# Interface mutations in a nanobody designed against TnpV

The starting design was a 118-residue nanobody (VHH) that rested mainly through its CDR2 loop on a helical surface of the transposon-encoded protein TnpV from *Eubacterium uniforme*. All structures and binding outcomes described here came from computational prediction rather than measurement.

Target sequence: MGQVGKYGLLWLNYMKENHKERYRLLWRIGRLYKVACQVHEEAWEMLDEIMEKRLAKHLPEDPSSTMKMWRLREEAKQIGEEMVLRDVVYRSR

Starting nanobody: EVQLVESGGGLVQPGGSLRLSCAASDYISSILAMGWYRQAPGKGREFVAAIDIIGYIDYADSVKGRFTISRDNSKNTVYLQMNSLRAEDTAVYYCAADYLLGYPRDYWGQGTQVTVSS

In silico complex, binder last:
């Protein structure tokens, strides 16, 4: 298990830069890092779901092709991360 | 397993300065925030200052402008530079840390006495 994780750290920075008073409140009441962990978990779950669905729709005829599978996964990751950042990470909590 | 070791307390005259240190014995990547609380005789513990994993810093209003918290990036160590000390700053100062895998409390040091007296 990661600590706060990649998406939790991004959320922390987003909140610090864009919602400073909310950041301080959550920090003072001891909830800030629990929320950051929740953001990371939600972000990964959404990313995994997006990648599964996108790979299932675009699976190449020969899934043993290492290069085609690598490109497909990289494209799915890029698209999924854009959606995850917009919908899960860059939001006030 | 995690231990916090404080140092730097002592006796000082009003207007003087002290620098407190707190070193954590274990994982820097497991520490989300480190900070200082203080307790004067007959009073509850009060927040003084803290710095977190992404560099957010907060101070109690009573010490703002006089105390500075900092972190040594090469060590698991935070410092509290206390300037312009007053009699009301007299207290036992405790280092505290927030850990991801621990409870929402509470790794605390044993405390270091700061006494401001003429």
């Amino acid at each position: 298990m990661g600590q706060v994780g990649k998406y939790g750290l991004l959320w922390l920075n987003y909140m610090k830069e864009n919602h400073k008073e909310r950041y301080r409140l959550l920090w003072r009441i001891g909830r800030l890092y629990k929320v950051a962990c929740q953001v990371h978990e939600e972000a990964w779950e959404m990313l995994d779901e997006i990648m599964e669905k996108r790979l299932a729709k675009h699976l190449p005829e020969d899934p043993s092709s290492t290069m085609k599978m690598w490109r497909l996964r990289e494209e799915a990751k890029q698209i999924g991360e854009e959606m995850v950042l917009r919908d899960v990470v860059y939001r006030s909590r | 397993e995690v231990q916090l070791v404080e140092s730097g307390g002592g006796l000082v005259q009003p207007g003087g300065s002290l620098r407190l240190s707190c070193a954590a014995s274990d994982y820097i990547s497991s520490i989300l925030a480190m900070g200082w609380y203080r307790q004067a005789p007959g009073k509850g513990r009060e927040f003084v200052a803290a710095i977190d994993i992404i560099g957010y810093i907060d101070y109690a209003d009573s010490v703002k402008g006089r105390f500075t918290i900092s972190r040594d990036n090469s060590k698991n160590t935070v410092y509290l530079q206390m300037n312009s000390l007053r009699a009301e700053d007299t207290a036992v100062y405790y280092c505290a840390a927030d850990y991801l895998l621990g409870y929402p409390r509470d790794y605390w040091g044993q405390g270091t006495q700061v006494t401001v007296s003429s």

Residues are numbered sequentially along each chain, not by an antibody scheme. In CDR2, binder D52 hydrogen-bonded to target Y23 and Y33, I54 lay against target L12, N13, K16 and Y23, Y56 met target Y23, R24 and W27, and D58 formed salt bridges with target R24 and R28. Binder A50 and framework F47 also leaned on target W27. In CDR1, binder L32 and A33 touched target Y33, while CDR3 reached target Q3 through L100.

Each design was made from, and compared with, the best one so far, called the template. Mutations always refer to the binder.

## L32M, D52Y and Y59D

Binder L32 packed against target Y33, D52 hydrogen-bonded to target Y23 and Y33, and Y59 grazed target R24 and R28. Mutating all three was predicted to diminish binding, and the model found no reliable pose. A bulky tyrosine may have fitted poorly where the short aspartate had joined two target rings, although the three effects could not be separated.

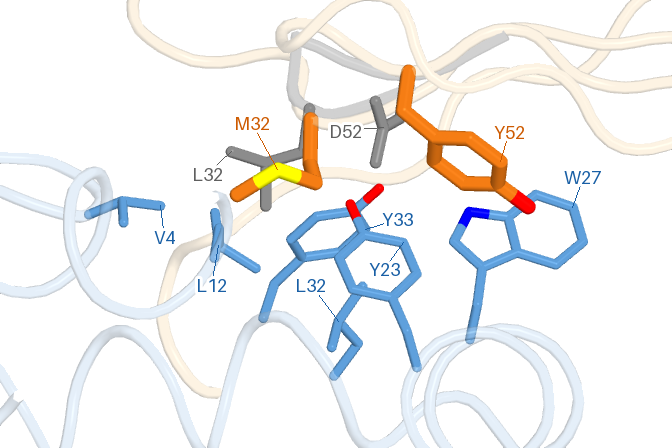
D52Y and L32M are overlaid on the template pose near target Y23, W27 and Y33, with old side chains in gray, new ones in orange and target residues in blue. These views use one predicted model apiece and draw its polar contacts as dashes; only those that persist from model to model count as bonds in the text.

## I54V and Y56F

In CDR2, I54 contacted target L12, N13, K16 and Y23, and Y56 contacted target Y23, R24 and W27. Trimming both side chains was predicted to boost binding greatly, and this design became the template.

V54 no longer packed on K16 but kept its other contacts, including a backbone hydrogen bond to that lysine. F56 traded W27 for target K16 and K20, and binder I53 gained a contact with target L9. Removing a methyl and a hydroxyl may have let the loop settle against the tyrosine ring and the aliphatic stems of the basic residues. Neither mutation was tested alone.

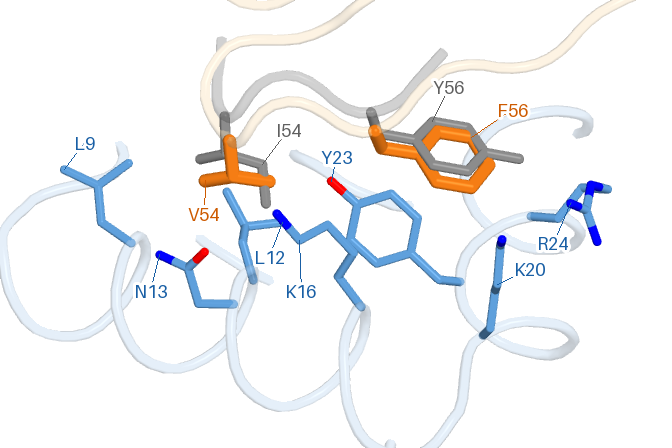
I54V and Y56F are shown with target L9, L12, N13, K16, K20, Y23 and R24.

## D52W and D58I

Two CDR2 aspartates became hydrophobic: D52, which bonded to target Y23 and Y33, and D58, which paired with target R24 and R28. A large drop in binding was predicted, with no dependable pose. Neither replacement could accept hydrogen bonds through its side chain as a carboxylate does, so two polar anchors were probably lost together.

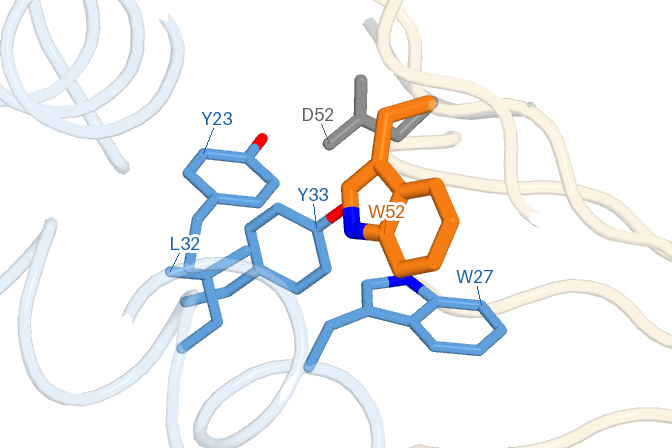
D52W is overlaid on the template pose beside target Y23, W27, L32 and Y33.

## D52M

Here only D52, the partner of target Y23 and Y33, was changed. Methionine was predicted to diminish binding sharply, and the nanobody could not be placed with confidence. This single mutation suggested that nonpolar packing was no substitute for a compact acceptor serving both tyrosine hydroxyls.

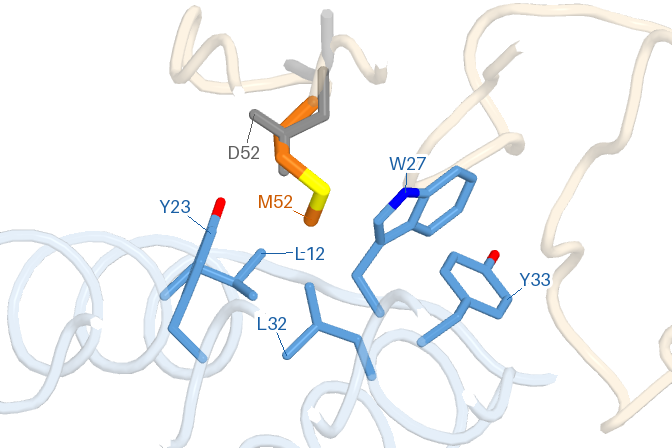
D52M is shown among target L12, Y23, W27, L32 and Y33.

## L32P, D58G and L100Y

Binder L32 lay against target V4 and Y33, D58 paired with target R24 and R28, and L100 brushed target G2, Q3 and V4. Predicted binding fell steeply, and no clear pose emerged. Glycine removed the charge facing the arginines and proline may have distorted CDR1, either of which could have contributed.

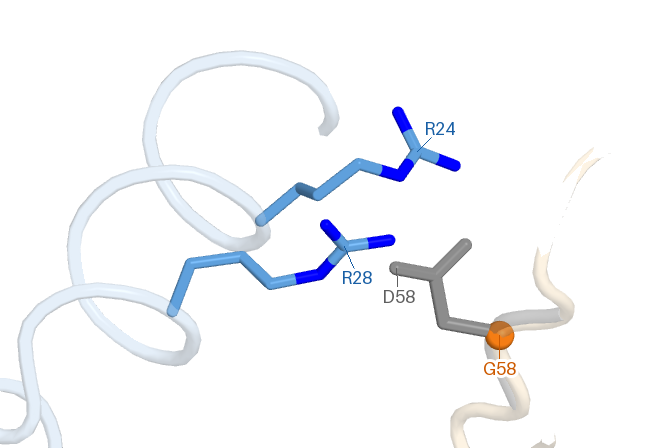
D58G is overlaid on the template pose opposite target R24 and R28.

## D58E

The CDR2 aspartate that formed salt bridges with target R24 and R28 was lengthened by one methylene. This was predicted to boost binding, and the mutation was carried forward. E58 kept the bridge to R24, gave up R28 and packed against target W27, which binder F56 also regained. The longer side chain apparently added packing on the tryptophan while still delivering a negative charge to R24.

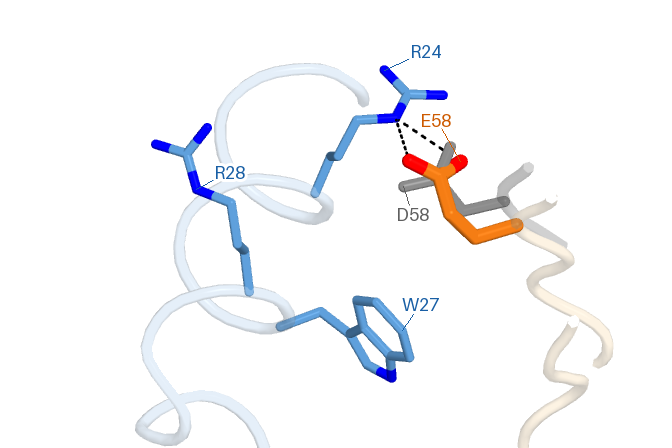
D58E is shown with target R24, W27 and R28.

## D52G and L101A

D52 bonded to target Y23 and Y33, whereas L101 in CDR3 had no persistent target contact. Shortening both was predicted to diminish binding severely and left the pose uncertain. Loss of the hydrogen bonds was the likelier cause. Since glycine adds no bulk, crowding seemed an incomplete explanation for the sensitivity of position 52.

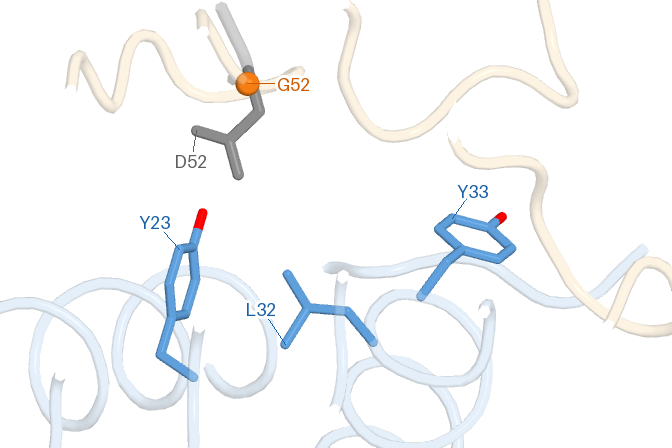
D52G is shown near target Y23, L32 and Y33.

## I53S, V54N and L101E

Binder I53 touched target L9, V54 nestled against target L12, N13 and Y23, and L101 made no lasting contact. With all three made polar, the model predicted much weaker binding and settled on no pose. Serine and asparagine were probably poor partners for the target leucines, though L101E may also have mattered.

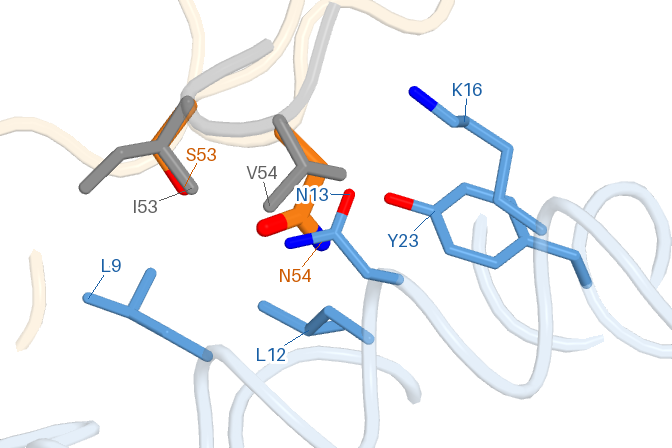
V54N and I53S are overlaid on the template pose by target L9, L12, N13, K16 and Y23.

## L32H, F56R and G102S

Binder L32 rested on target Y33 and F56 on target K16, Y23, R24 and W27, while G102 in CDR3 had no steady partner. The combination was predicted to diminish binding markedly, with no credible placement. Arginine at position 56 would have brought positive charge close to K16 and R24, a plausible but unisolated cause.

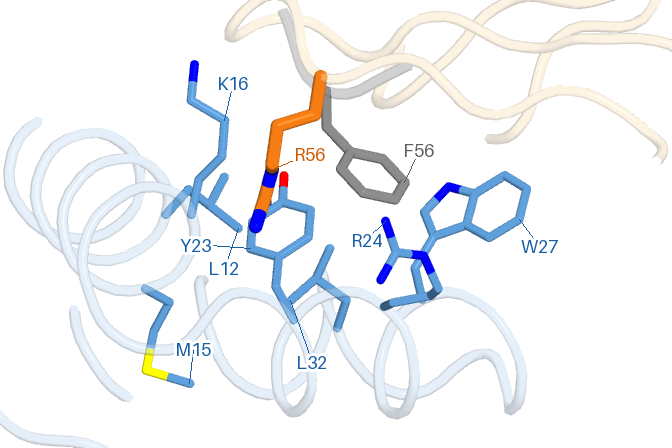
F56R is overlaid on the template pose near target K16, Y23, R24 and W27.

## A33I

Binder A33 in CDR1 made only glancing contact with target Y33. Isoleucine there was predicted to diminish binding, even though it packed against that tyrosine. The contacts did not explain the loss, but a branched side chain may have crowded the neighboring loops.

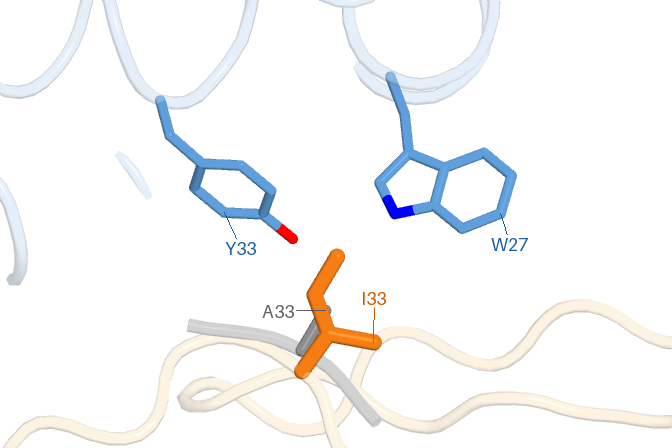
A33I is shown with target W27 and Y33.

## A33V and E58Q

Binder A33 skimmed target Y33, and E58 packed on target R24 and W27 while forming a salt bridge with R24. Together the mutations were predicted to diminish binding greatly. V33 packed on Y33, but Q58 kept only W27, the pose shifted, and binder F47 and M50's position, still A50 in this design, lost contact with W27. Glutamine resembles glutamate in size but is neutral, so the salt bridge may have helped hold the orientation.

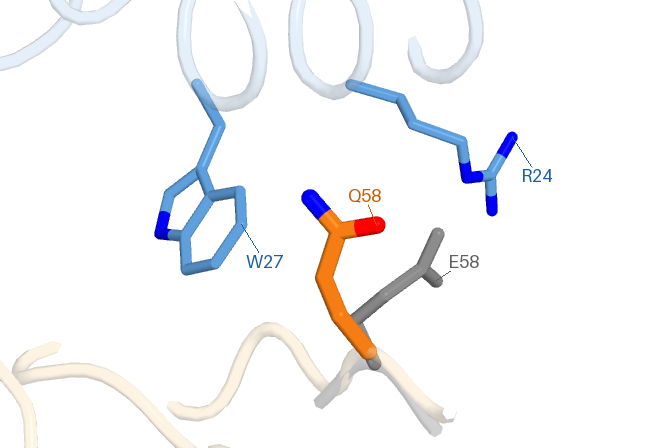
E58Q is shown with target R24 and W27.

## A33V

The alanine at the edge of target Y33 was next changed to valine alone. Predicted binding declined, although V33 packed on the tyrosine. As with isoleucine, extra branched bulk seemed unwelcome. The loss was smaller than in the preceding design, which implied that E58Q had carried a cost of its own.

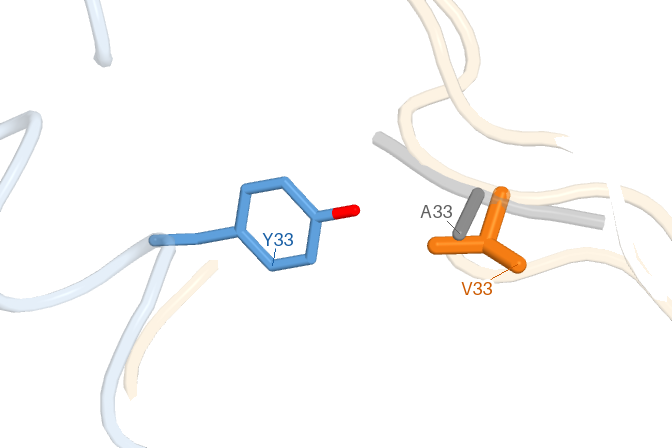
A33V is shown beside target Y33.

## D52M and F56Y

D52 bonded to target Y23 and Y33, and F56 lay across target K16, Y23, R24 and W27. This pair was predicted to diminish binding strongly and gave no trustworthy pose. D52M alone had done the same, so little could be learned about the restored hydroxyl at position 56.

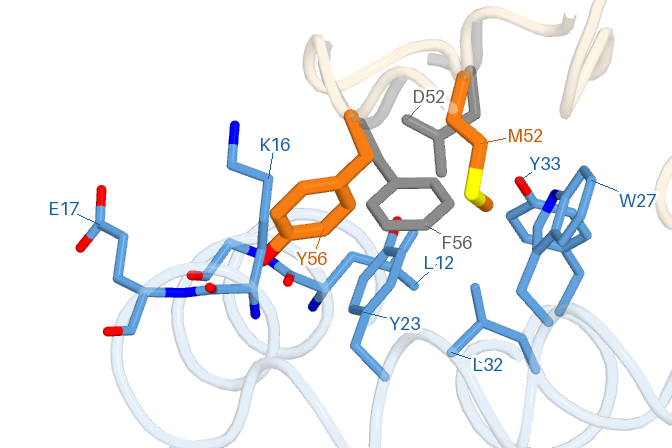
F56Y and D52M are overlaid on the template pose near target K16, Y23, W27 and Y33.

## I53M, F56Q and G102D

Binder I53 contacted target L9, F56 contacted target K16, Y23, R24 and W27, and G102 had no consistent contact. A steep loss of binding was predicted, and the pose was unresolved. Glutamine lacks the broad nonpolar face of phenylalanine, which may have accounted for part of the loss.

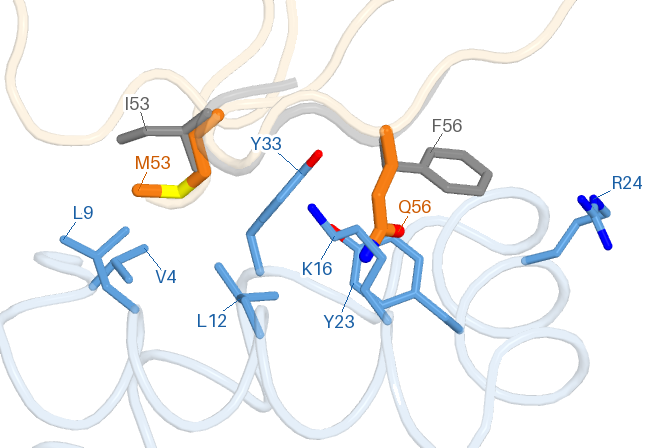
F56Q and I53M are overlaid on the template pose near target L9, K16, Y23 and R24.

## L32I, A33I and D52M

All three positions bordered target Y33: binder L32 packed on it, A33 grazed it, and D52 bonded to it and to target Y23. The design was predicted to bind far more weakly and had no well-defined pose. A33I and D52M had each been unfavorable alone, and L32I evidently did not compensate.

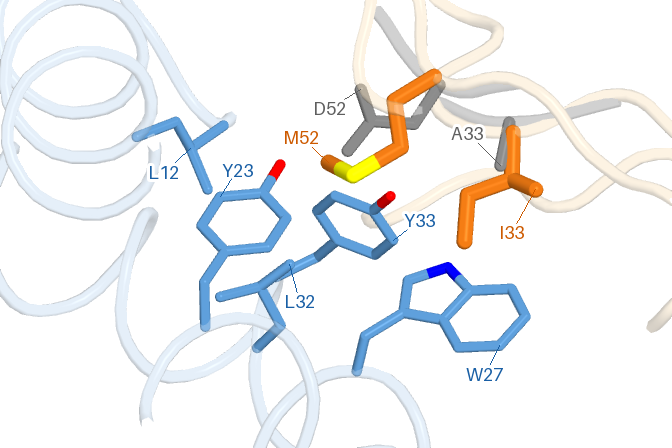
D52M and A33I are overlaid on the template pose by target Y23, W27 and Y33.

## I53Q, F56Y and L101E

Binder I53 leaned on target L9, F56 covered target K16, Y23, R24 and W27, and L101 lacked a stable contact. These more polar replacements were predicted to diminish binding substantially, leaving no convincing pose. Tyrosine at position 56 had been compatible with the starting pose, so weaker packing on L9 or the new CDR3 charge may have shared responsibility.

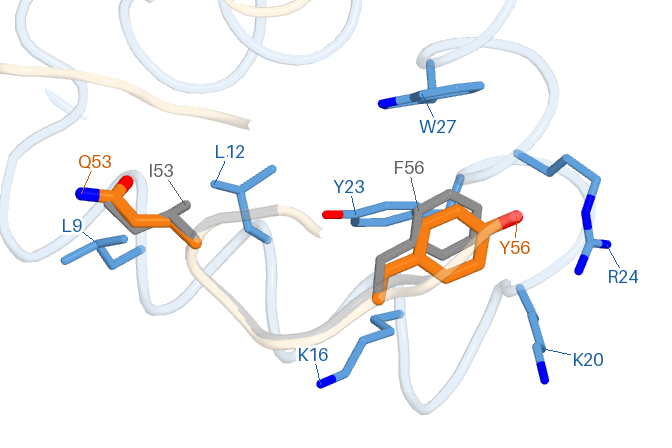
F56Y and I53Q are overlaid on the template pose near target L9, K16, Y23, R24 and W27.

## A50M, D98L and D106R

A50 in CDR2 touched target W27, while D98 and D106 in CDR3 had no regular target contacts. The three mutations were predicted to boost binding and entered the template. M50 kept the W27 contact, L98 newly packed against target Y33, and R106 remained without a steady partner. More nonpolar surface against the two aromatic rings was a likely reason, though no mutation could be credited individually.

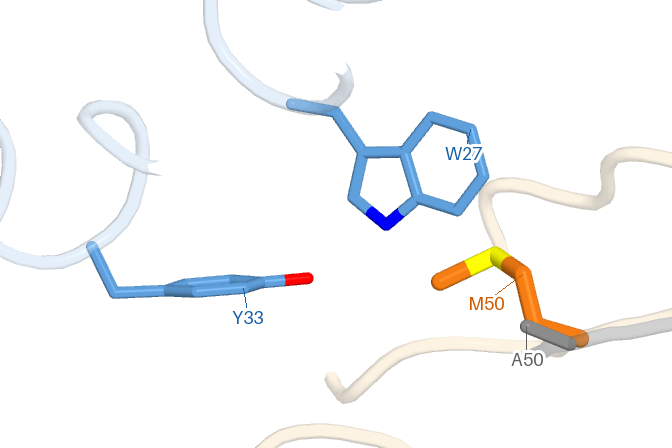
A50M is shown with target W27 and Y33.

## L32P, D52S and G55D

Binder L32 packed on target Y33, D52 bonded to target Y23 and Y33, and G55 in CDR2 lightly touched target K16. The model predicted greatly diminished binding and could not fix a pose. Serine was probably too short to bridge both tyrosines, and adding a proline or removing a glycine could also have reshaped the loops.

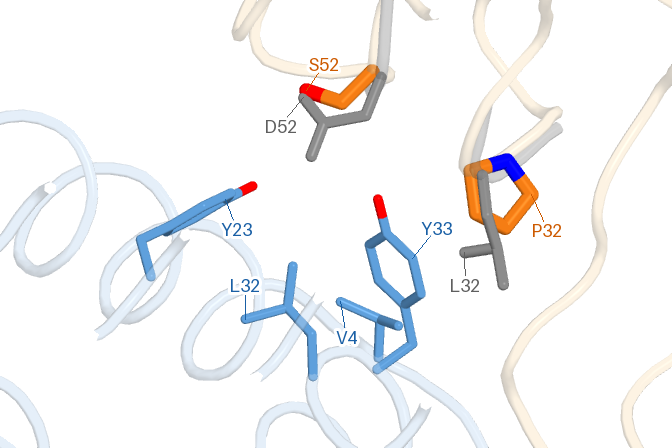
D52S and L32P are overlaid on the template pose near target V4, Y23 and Y33.

## I28T, Y103D and P104I

I28 in CDR1 had no sustained target contact, while in CDR3 Y103 grazed target M1 and P104 packed against it. A boost in binding was predicted, and all three mutations were kept. I104 packed on target Y33 and K34, whereas T28 and D103 made no steady contacts. CDR3 may have benefited from exchanging the probably mobile N-terminus for a helical surface, although P104I was not tested alone.

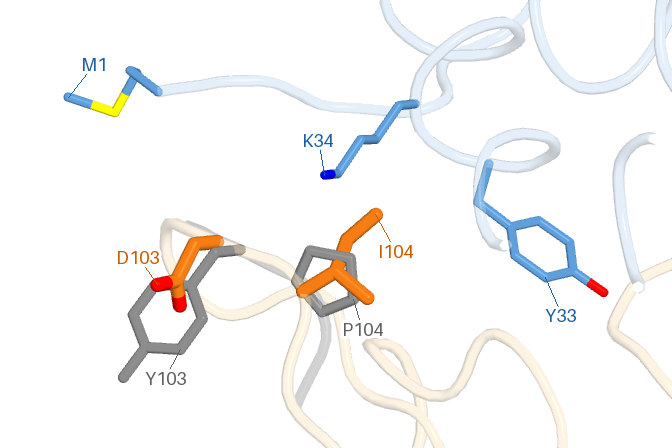
P104I and Y103D are shown with target M1, Y33 and K34.

## The resulting design and the preferences of TnpV

The best design carried I28T, A50M, I54V, Y56F, D58E, D98L, Y103D, P104I and D106R. It was predicted to bind far better than the starting nanobody, with a confidently modelled interface.

Final nanobody: EVQLVESGGGLVQPGGSLRLSCAASDYTSSILAMGWYRQAPGKGREFVAMIDIVGFIEYADSVKGRFTISRDNSKNTVYLQMNSLRAEDTAVYYCAALYLLGDIRRYWGQGTQVTVSS

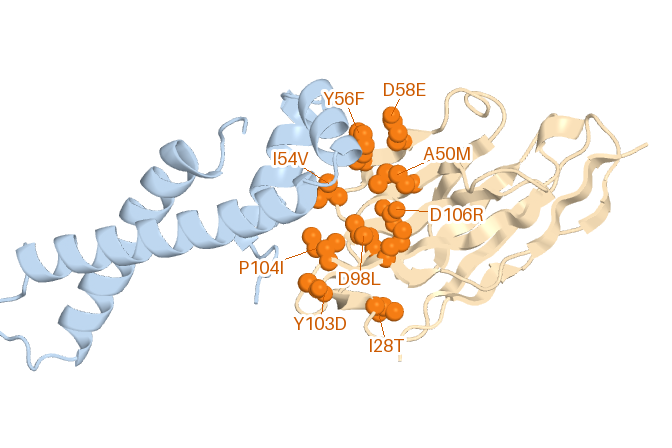
The whole final complex is shown with the target in pale blue, the binder in pale orange and the side chains that differ from the start as orange spheres.

The predictions favored a CDR2 with two acidic anchors flanking nonpolar side chains. Aspartate at binder position 52 bridged target Y23 and Y33, and every design that replaced it fared worse. At position 58, glutamate was preferred to aspartate, pairing with target R24 while packing on W27. Between them, binder I53 and V54 supplied aliphatic contacts to target L9 and L12, and F56 laid an aromatic ring against target K16, K20, Y23 and R24.

Around this core, the predictions favored hydrophobic cover for the exposed aromatic rings, with binder F47 and M50 on target W27 and binder L32, L98 and I104 on target Y33. They disfavored removing either acid, placing valine or isoleucine at binder position 33, and making positions 53, 54 or 56 more polar, although that last pattern rested on combined mutations.